The binder covered a patch of the host attachment protein from Methylovirgula formed by several strands, nearby loops and the start of a helix. Aliphatic and proline side chains made up much of this surface, with lysines and polar residues around them.

Target sequence: MGNLRIPNESWVLVCDGQKALLLRNEGDAELLNLKPIEIHSEPHLRTAELGTDAPGRSFQSNGDGSRSAYEATDFHAQEEAQFLQKITRIIDAAASERKFKHLVLVAPPHTLGLVRQSLTPAARALILAEVHKDLTNVPIGTIEEHLASA

Starting design, a 67-residue minibinder: MSAEEELLEEFRELFGDDFDINYEVFEYFAEQGEDEKADRAMISFLPPEGYEVAKAFKARYLARKAQ

The two are predicted to dock like this:
Amino acid sequence: MGNLRIPNESWVLVCDGQKALLLRNEGDAELLNLKPIEIHSEPHLRTAELGTDAPGRSFQSNGDGSRSAYEATDFHAQEEAQFLQKITRIIDAAASERKFKHLVLVAPPHTLGLVRQSLTPAARALILAEVHKDLTNVPIGTIEEHLASA
Amino acid sequence: MSAEEELLEEFRELFGDDFDINYEVFEYFAEQGEDEKADRAMISFLPPEGYEVAKAFKARYLARKAQ
Repeated sequence: MGNLRIPNESWVLVCDGQKALLLRNEGDAELLNLKPIEIHSEPHLRTAELGTDAPGRSFQSNGDGSRSAYEATDFHAQEEAQFLQKITRIIDAAASERKFKHLVLVAPPHTLGLVRQSLTPAARALILAEVHKDLTNVPIGTIEEHLASA
Repeated sequence: MSAEEELLEEFRELFGDDFDINYEVFEYFAEQGEDEKADRAMISFLPPEGYEVAKAFKARYLARKAQ
């Protein structure tokens, strides 16, 4: 497979639409040693209590449920985008402060696309690699294993 | 079931699949003295009804580390 080499002091973003973990490689390209920098979540999206406490759109307004379904889908997409914009603003600020020279993005394809679109051109230019996996709920050592085999 | 076991079970249920990674991150930040980030990993990560459970669990962790 390709030889993904993650230099010392690179930043790694591991995220999905509801959770983000920012890591810094304190090791080198041969032996990753990822340490946490930031952890963020959107509790609203993770519990889904506001969106799912009224289960069954067909139960609530059943005349034409398709409009209600479309509106619920738009609301979740907007909240996901807002969460990811919060994360990319942190990354953009760090890039402008030159706190890292390389960025690795680890996220499902849809989430990764939103992150890439939200980053400034300066931060986007620092992207070293994009890994299409949701690794937000596995230990750091497992994240390291996935990246070492990429 | 003891009150401590009930607290632990409730805490694990609030995190679900995220428990192990969030606890690892909490421990790292707590050892670094980064209390705000440690809280974010453990307390702020939960909906408000979990805050008292998470605070109790954090206090127990800190008490063990002080021994």

All structures and outcomes described here were computed, and none came from an assay. Each mutant was built on and compared with the template, meaning the best design up to that point. Substitutions always refer to the binder, and target residues are identified as such.

### Mutant 1: Phe45 to Tyr

Replacing Phe45 with Tyr in helix 3 left predicted affinity about the same, and the template was retained. The ring still lay against target Lys19 and Ser41 but exchanged target Ile39 for Arg46, with which the residue also formed a backbone hydrogen bond. Gains and losses may have balanced.

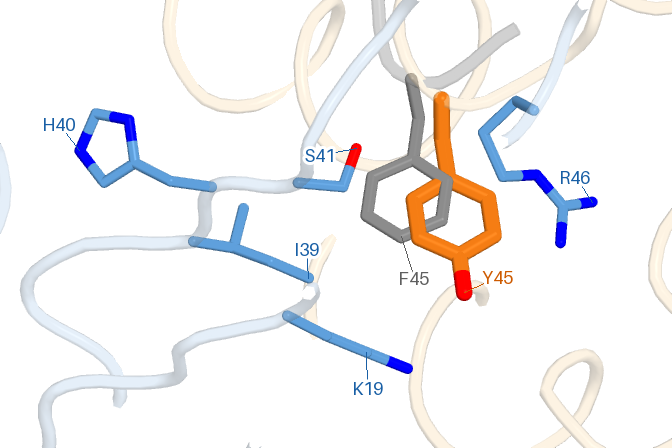
Phe45 to Tyr near target Lys19, Ile39, Ser41 and Arg46, with the old side chain gray, the new one orange and target residues blue. Only one of the repeated predictions is pictured each time, with dashes for its possible hydrogen bonds; the description keeps to bonds found in a majority of the models.

### Mutant 2: Phe19 to Tyr

With Tyr in place of loop residue Phe19, the design outperformed the template in silico and succeeded it. Phe19 had made no steady target contact, and Tyr19 only grazed target Lys19, but the pose shifted. Binder Asp18 traded its salt bridges to target Lys19 and Arg46 for a backbone hydrogen bond with that lysine, while binder Ile21 left target Asn137 and gained Ile39. The benefit may have come from this reseating.

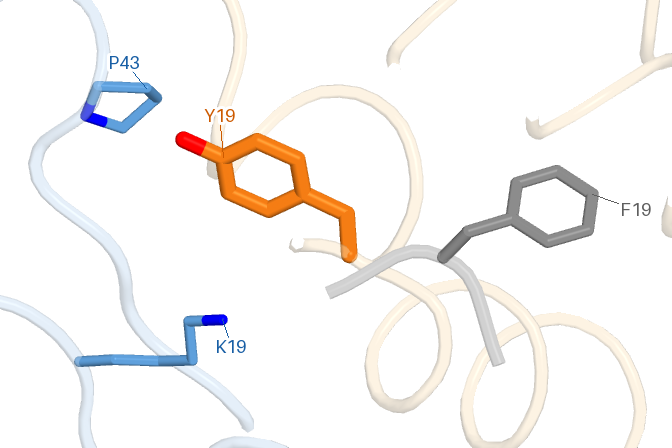
Phe19 to Tyr near target Lys19 and Pro43, with the old binder laid onto the new pose.

### Mutant 3: Asn22 to Tyr, Glu49 to Gln

Changing Asn22 to Tyr in helix 2 and Glu49 to Gln in helix 4 was expected to reduce affinity greatly. Tyr22 pressed against target Lys19 and Ile39, which Asn22 had only brushed, and position 49 had no steady contact in either form. The pose moved, costing binder Asp18 its hydrogen bond and binder Ile21 its contact with target Ile39. Crowding by the ring was plausible, although the substitutions were not separated.

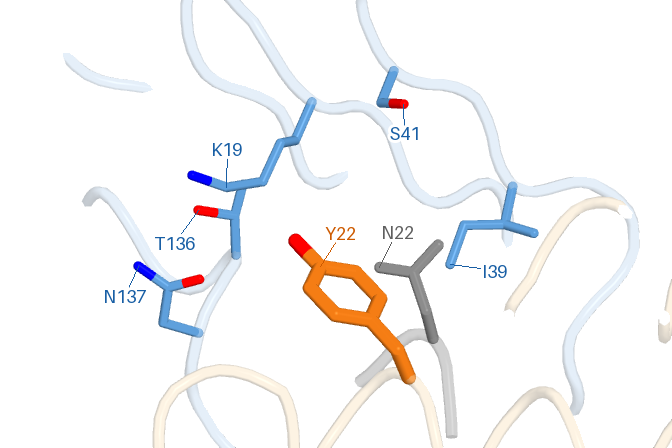
Asn22 to Tyr among target Lys19, Ile39, Ser41, Thr136 and Asn137.

### Mutant 4: Glu24 to Met

The Glu24 to Met mutant, altered in helix 2, underperformed by a wide margin in silico. Glu24 had rested against target Ile140 and hydrogen-bonded to its backbone, whereas Met24 lay on target Pro139 instead. Backbone NH groups at the start of a helix often lack partners, and a carboxylate suits them far better than a thioether does.

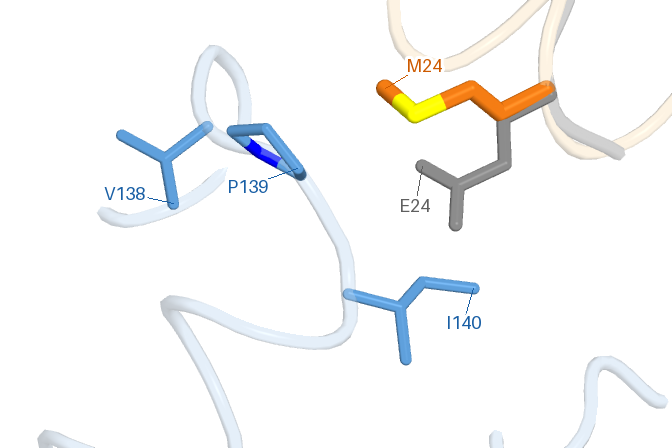
Glu24 to Met beside target Val138, Pro139 and Ile140.

### Mutant 5: Val25 to Ile

Enlarging Val25 to Ile in helix 2 gave what was expected to be a much weaker binder. Ile25 kept the valine's contacts with target Pro36 and Ile39 and also reached target Leu21. However, the pose shifted and binder Ile21 lost target Ile39, suggesting that this hydrophobic site had little room for an extra carbon.

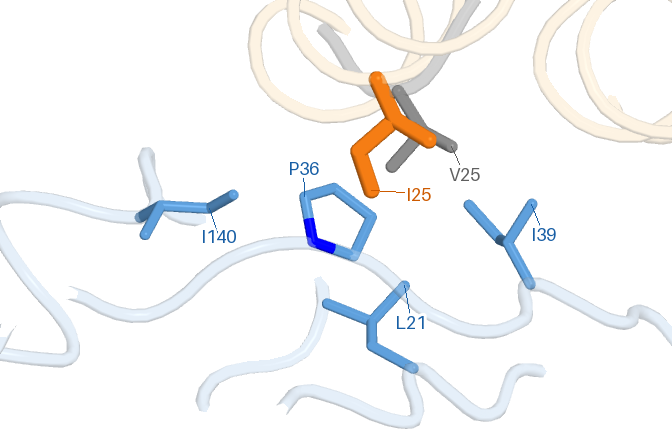
Val25 to Ile among target Leu21, Pro36, Ile39 and Ile140.

### Mutant 6: Asn22 to Arg

Substituting Arg for Asn22 was expected to lower affinity sharply. Where Asn22 had made only light contacts, Arg22 lay along target Ile39 and hydrogen-bonded to the backbone of target Thr136 and Val138. In the shifted pose, binder Asp18 lost its hydrogen bond and binder Ile21 left target Leu21 and Ile39. As with Tyr22, a large side chain seemed to gain contacts at its neighbors' expense.

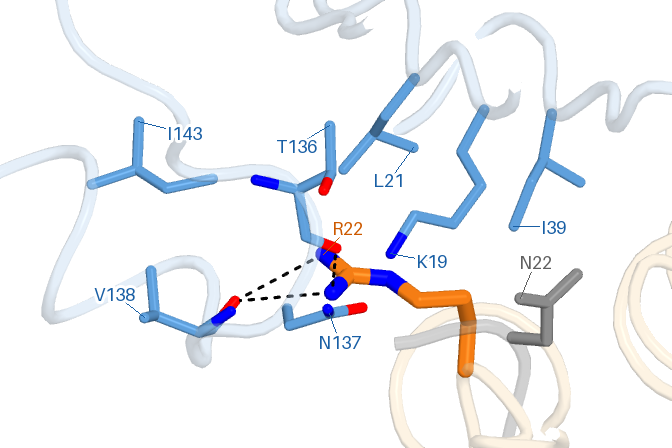
Asn22 to Arg near target Lys19, Ile39, Thr136 and Val138.

### Mutant 7: Ile43 to Thr, Ser44 to Thr

Two substitutions in helix 3, Ile43 to Thr and Ser44 to Thr, were together expected to enhance affinity, and both entered the template. Position 43 made no steady target contact before or after. Ser44 had skimmed target Ile39, Ser41, Glu42 and Pro43, whereas Thr44 hydrogen-bonded to the backbone of target Ser41. Branching may have held the hydroxyl in place, but neither substitution could be credited alone.

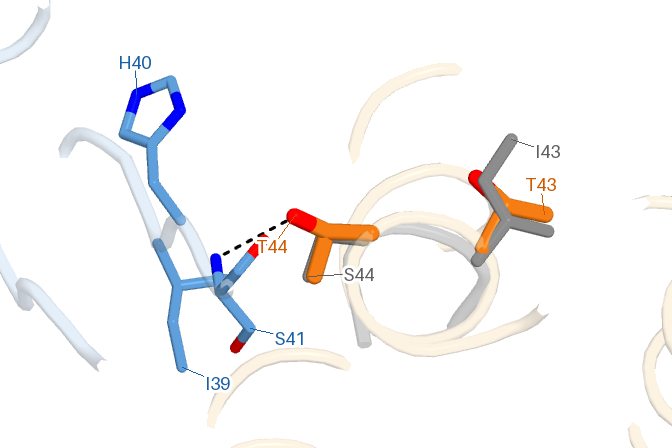
Ile43 to Thr and Ser44 to Thr, shown with target Ile39, His40 and Ser41.

### Mutant 8: Tyr19 to Phe, Thr44 to Ser

Reverting Tyr19 to Phe and Thr44 to Ser produced a design that underperformed heavily in silico. Position 19 lost its light touch on target Lys19, and Ser44 approached target Ser41 without the hydrogen bond. Binder Asp18 regained its salt bridge to target Lys19, which evidently did not compensate. The result agreed with the earlier gains without dividing them between the two positions.

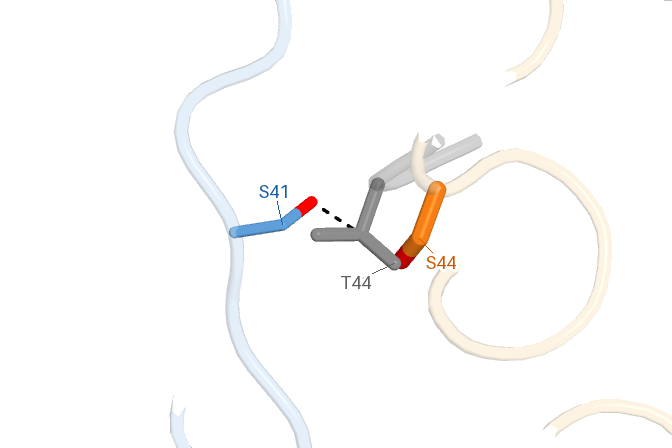
Thr44 to Ser beside target Ser41, with the old binder laid onto the new pose.

### Mutant 9: Glu24 to Tyr

Tyr in place of Glu24 was expected to make a far weaker binder. The ring settled on target Val138 and Pro139, giving up the packing and hydrogen bond at target Ile140. Elsewhere, binder Phe29 lost target Ile37 and Thr44 lost its bond to target Ser41, so the disturbance appeared to spread across the interface.

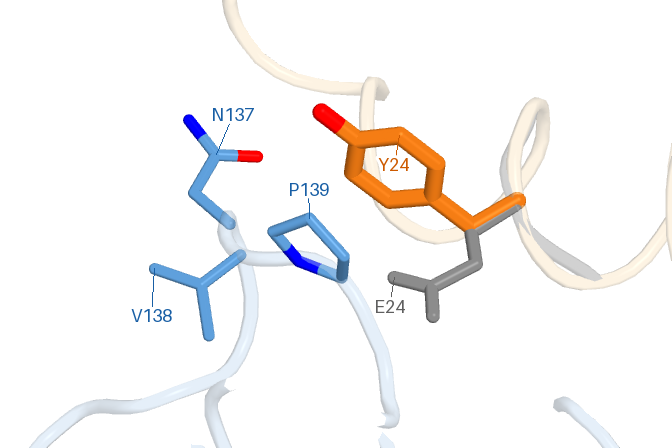
Glu24 to Tyr near target Asn137, Val138 and Pro139, with the old binder laid onto the new pose.

### Mutant 10: Glu24 to Asp

Shortening Glu24 to Asp was expected to reduce affinity substantially. Asp24 still hydrogen-bonded to the backbone of target Ile140 but no longer packed against that residue, while binder Phe15, Tyr19 and Leu46 gained contacts with target Leu45. Charge and a hydrogen bond thus seemed insufficient without the reach of glutamate.

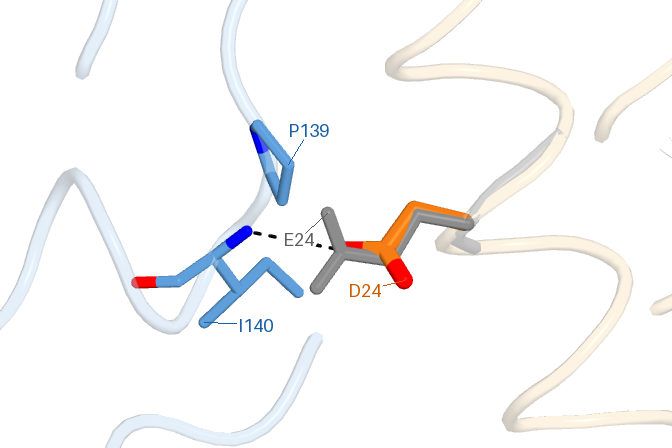
Glu24 to Asp beside target Pro139 and Ile140, with the old binder laid onto the new pose.

### Mutant 11: Phe45 to Tyr

On this later template, Phe45 to Tyr underperformed severely in silico. Phe45 had only grazed target Ser41 and Pro43, and Tyr45 sat more firmly on that serine, which did not explain the loss. The same substitution had been neutral in the starting design, so its effect apparently depended on the surrounding sequence and pose.

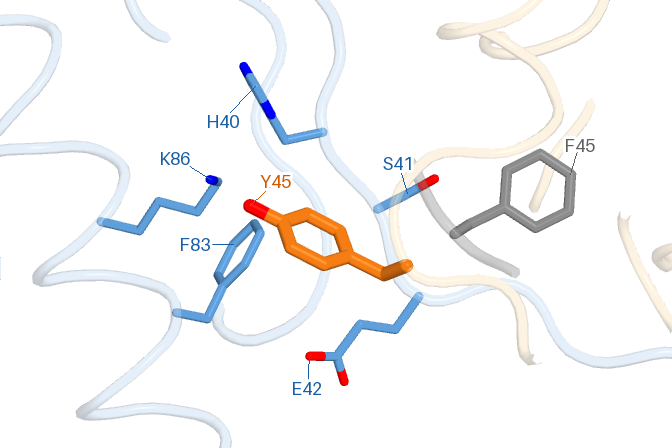
Phe45 to Tyr, shown with target His40, Ser41 and Glu42, with the old binder laid onto the new pose.

### Mutant 12: Glu24 to Asn

The mutant carrying Asn instead of Glu24 was expected to bind much more weakly. No reliable pose emerged, so its contacts could not be assigned. Asparagine lacked both the length and the charge that glutamate had brought to target Ile140.

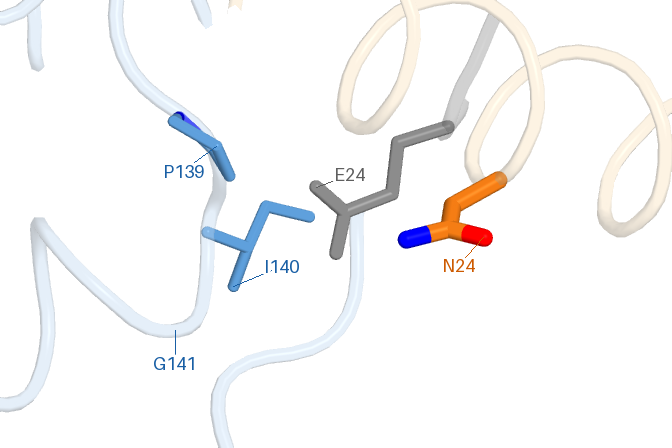
Glu24 to Asn near target Pro139, Ile140 and Gly141.

### Mutant 13: Phe45 to Met

Exchanging Phe45 for Met gave comparable performance in silico, and the template stood. The ring's light contacts gave way to a hydrogen bond between the backbones of Met45 and target His44, and binder Thr44 gained packing against target Ile39. An aromatic ring therefore appeared dispensable here.

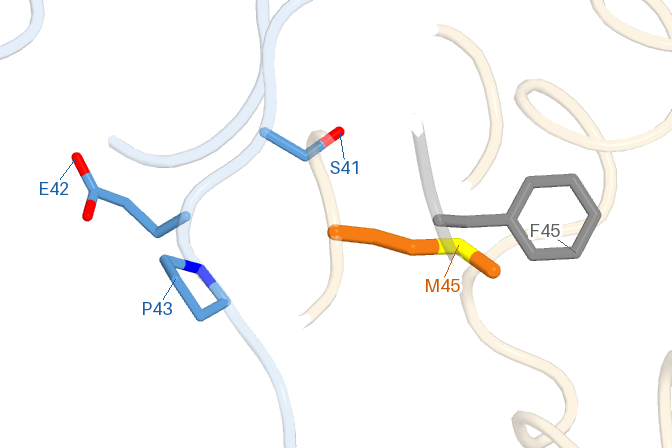
Phe45 to Met beside target Ser41, Glu42 and Pro43.

### Mutant 14: Glu24 to Lys

A large drop in affinity was expected when Glu24 became Lys. The complex could not be modelled with confidence. Lysine's ammonium group cannot accept a hydrogen bond, and its positive charge probably suited the start of the helix at target Ile140 poorly.

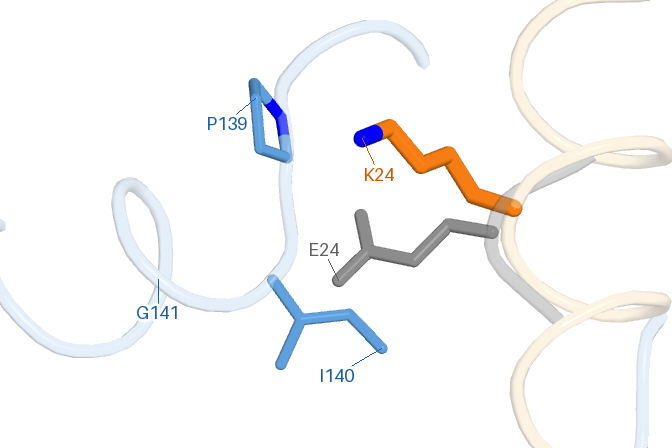
Glu24 to Lys near target Pro139, Ile140 and Gly141, with the mutant laid onto the template's pose.

### Mutant 15: Asp18 to Tyr, Tyr19 to Gln

The loop substitutions Asp18 to Tyr and Tyr19 to Gln together underperformed markedly in silico. Tyr18 only brushed target Lys19 and Asn137, without the backbone hydrogen bond that Asp18 had made with the lysine. Gln19 touched that lysine as lightly as Tyr19 had. Losing the bond and a nearby negative charge may have mattered, but either substitution could have been responsible.

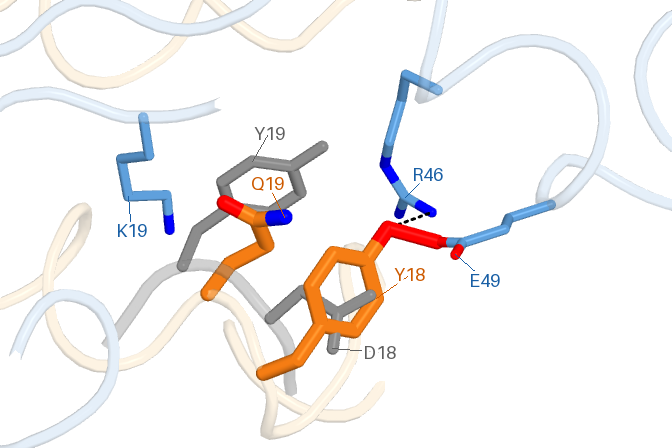
Asp18 to Tyr and Tyr19 to Gln near target Lys19, Arg46 and Glu49.

### Mutant 16: Glu24 to His, Thr44 to Asn

Combining Glu24 to His with Thr44 to Asn was expected to yield a far weaker binder. Both replaced residues had hydrogen-bonded to the target backbone, at Ile140 and Ser41 respectively, and the mutant's pose was too uncertain to interpret. The loss matched the other results at position 24 and left the effect of Asn44 unresolved.

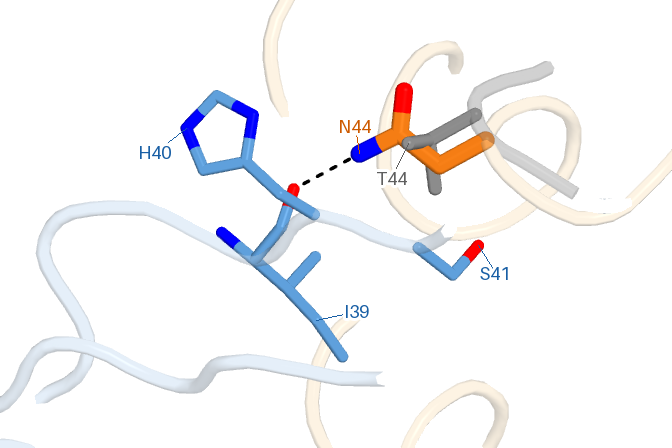
Thr44 to Asn near target Ile39, His40 and Ser41.

### Mutant 17: Ala30 to Leu

Changing Ala30 to Leu in helix 2 was expected to enhance affinity, and this mutant became the template. Neither residue made steady target contact, but binder Phe15 gained packing against target Leu45. Leucine may have acted indirectly through the binder's own fold, although the contacts did not establish this.

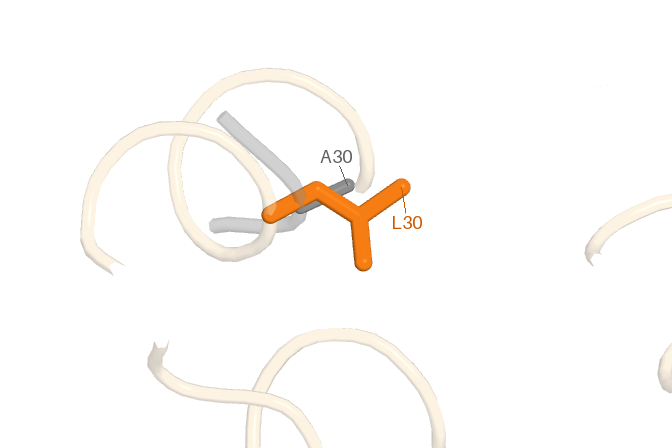
Ala30 to Leu, with the old binder laid onto the new pose and no target residue close enough to be drawn.

### The resulting design

Mutant 17 was the best design overall. It carried Phe19 to Tyr, Ala30 to Leu, Ile43 to Thr and Ser44 to Thr, far outperformed the starting design in silico, and had a confidently predicted interface.

Final sequence: MSAEEELLEEFRELFGDDYDINYEVFEYFLEQGEDEKADRAMTTFLPPEGYEVAKAFKARYLARKAQ

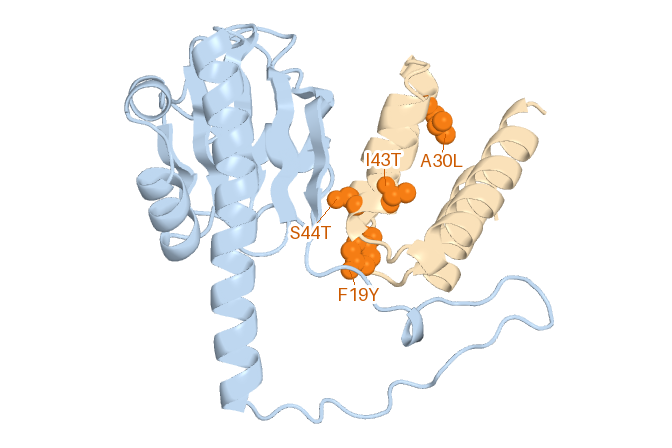
The final complex, with the target pale blue, the binder pale orange and side chains that differ from the start as orange spheres.

### What the predictions favored

The clearest preference was for glutamate at binder position 24, packed against target Ile140 and hydrogen-bonded to its backbone. Every replacement tried, even aspartate, came with a large predicted loss. Beside it, binder Ile21, Val25, Tyr28 and Phe29 supplied nonpolar side chains to target Leu21, Lys35, Pro36, Ile37, Ile39 and Ile140. The predictions favored compact residues within this patch, Val25 and Asn22, over bulkier ones that added contacts but shifted the pose.

Around this core, the favored design used Asp18 for a backbone hydrogen bond with target Lys19, and Thr44, introduced with Thr43, for one with target Ser41. Position 45 accepted Phe or Met, whereas Tyr was best avoided on the later template. Binder Phe15, Phe45 and Pro47 covered target Leu45, and binder Glu49 and Arg60 made polar links to target Thr47 and Asp53, though these final contacts were not tested individually. Tyr19 and Leu30 were also favored despite little or no target contact, which suggested that the seating of the binder mattered more than simply adding contacts.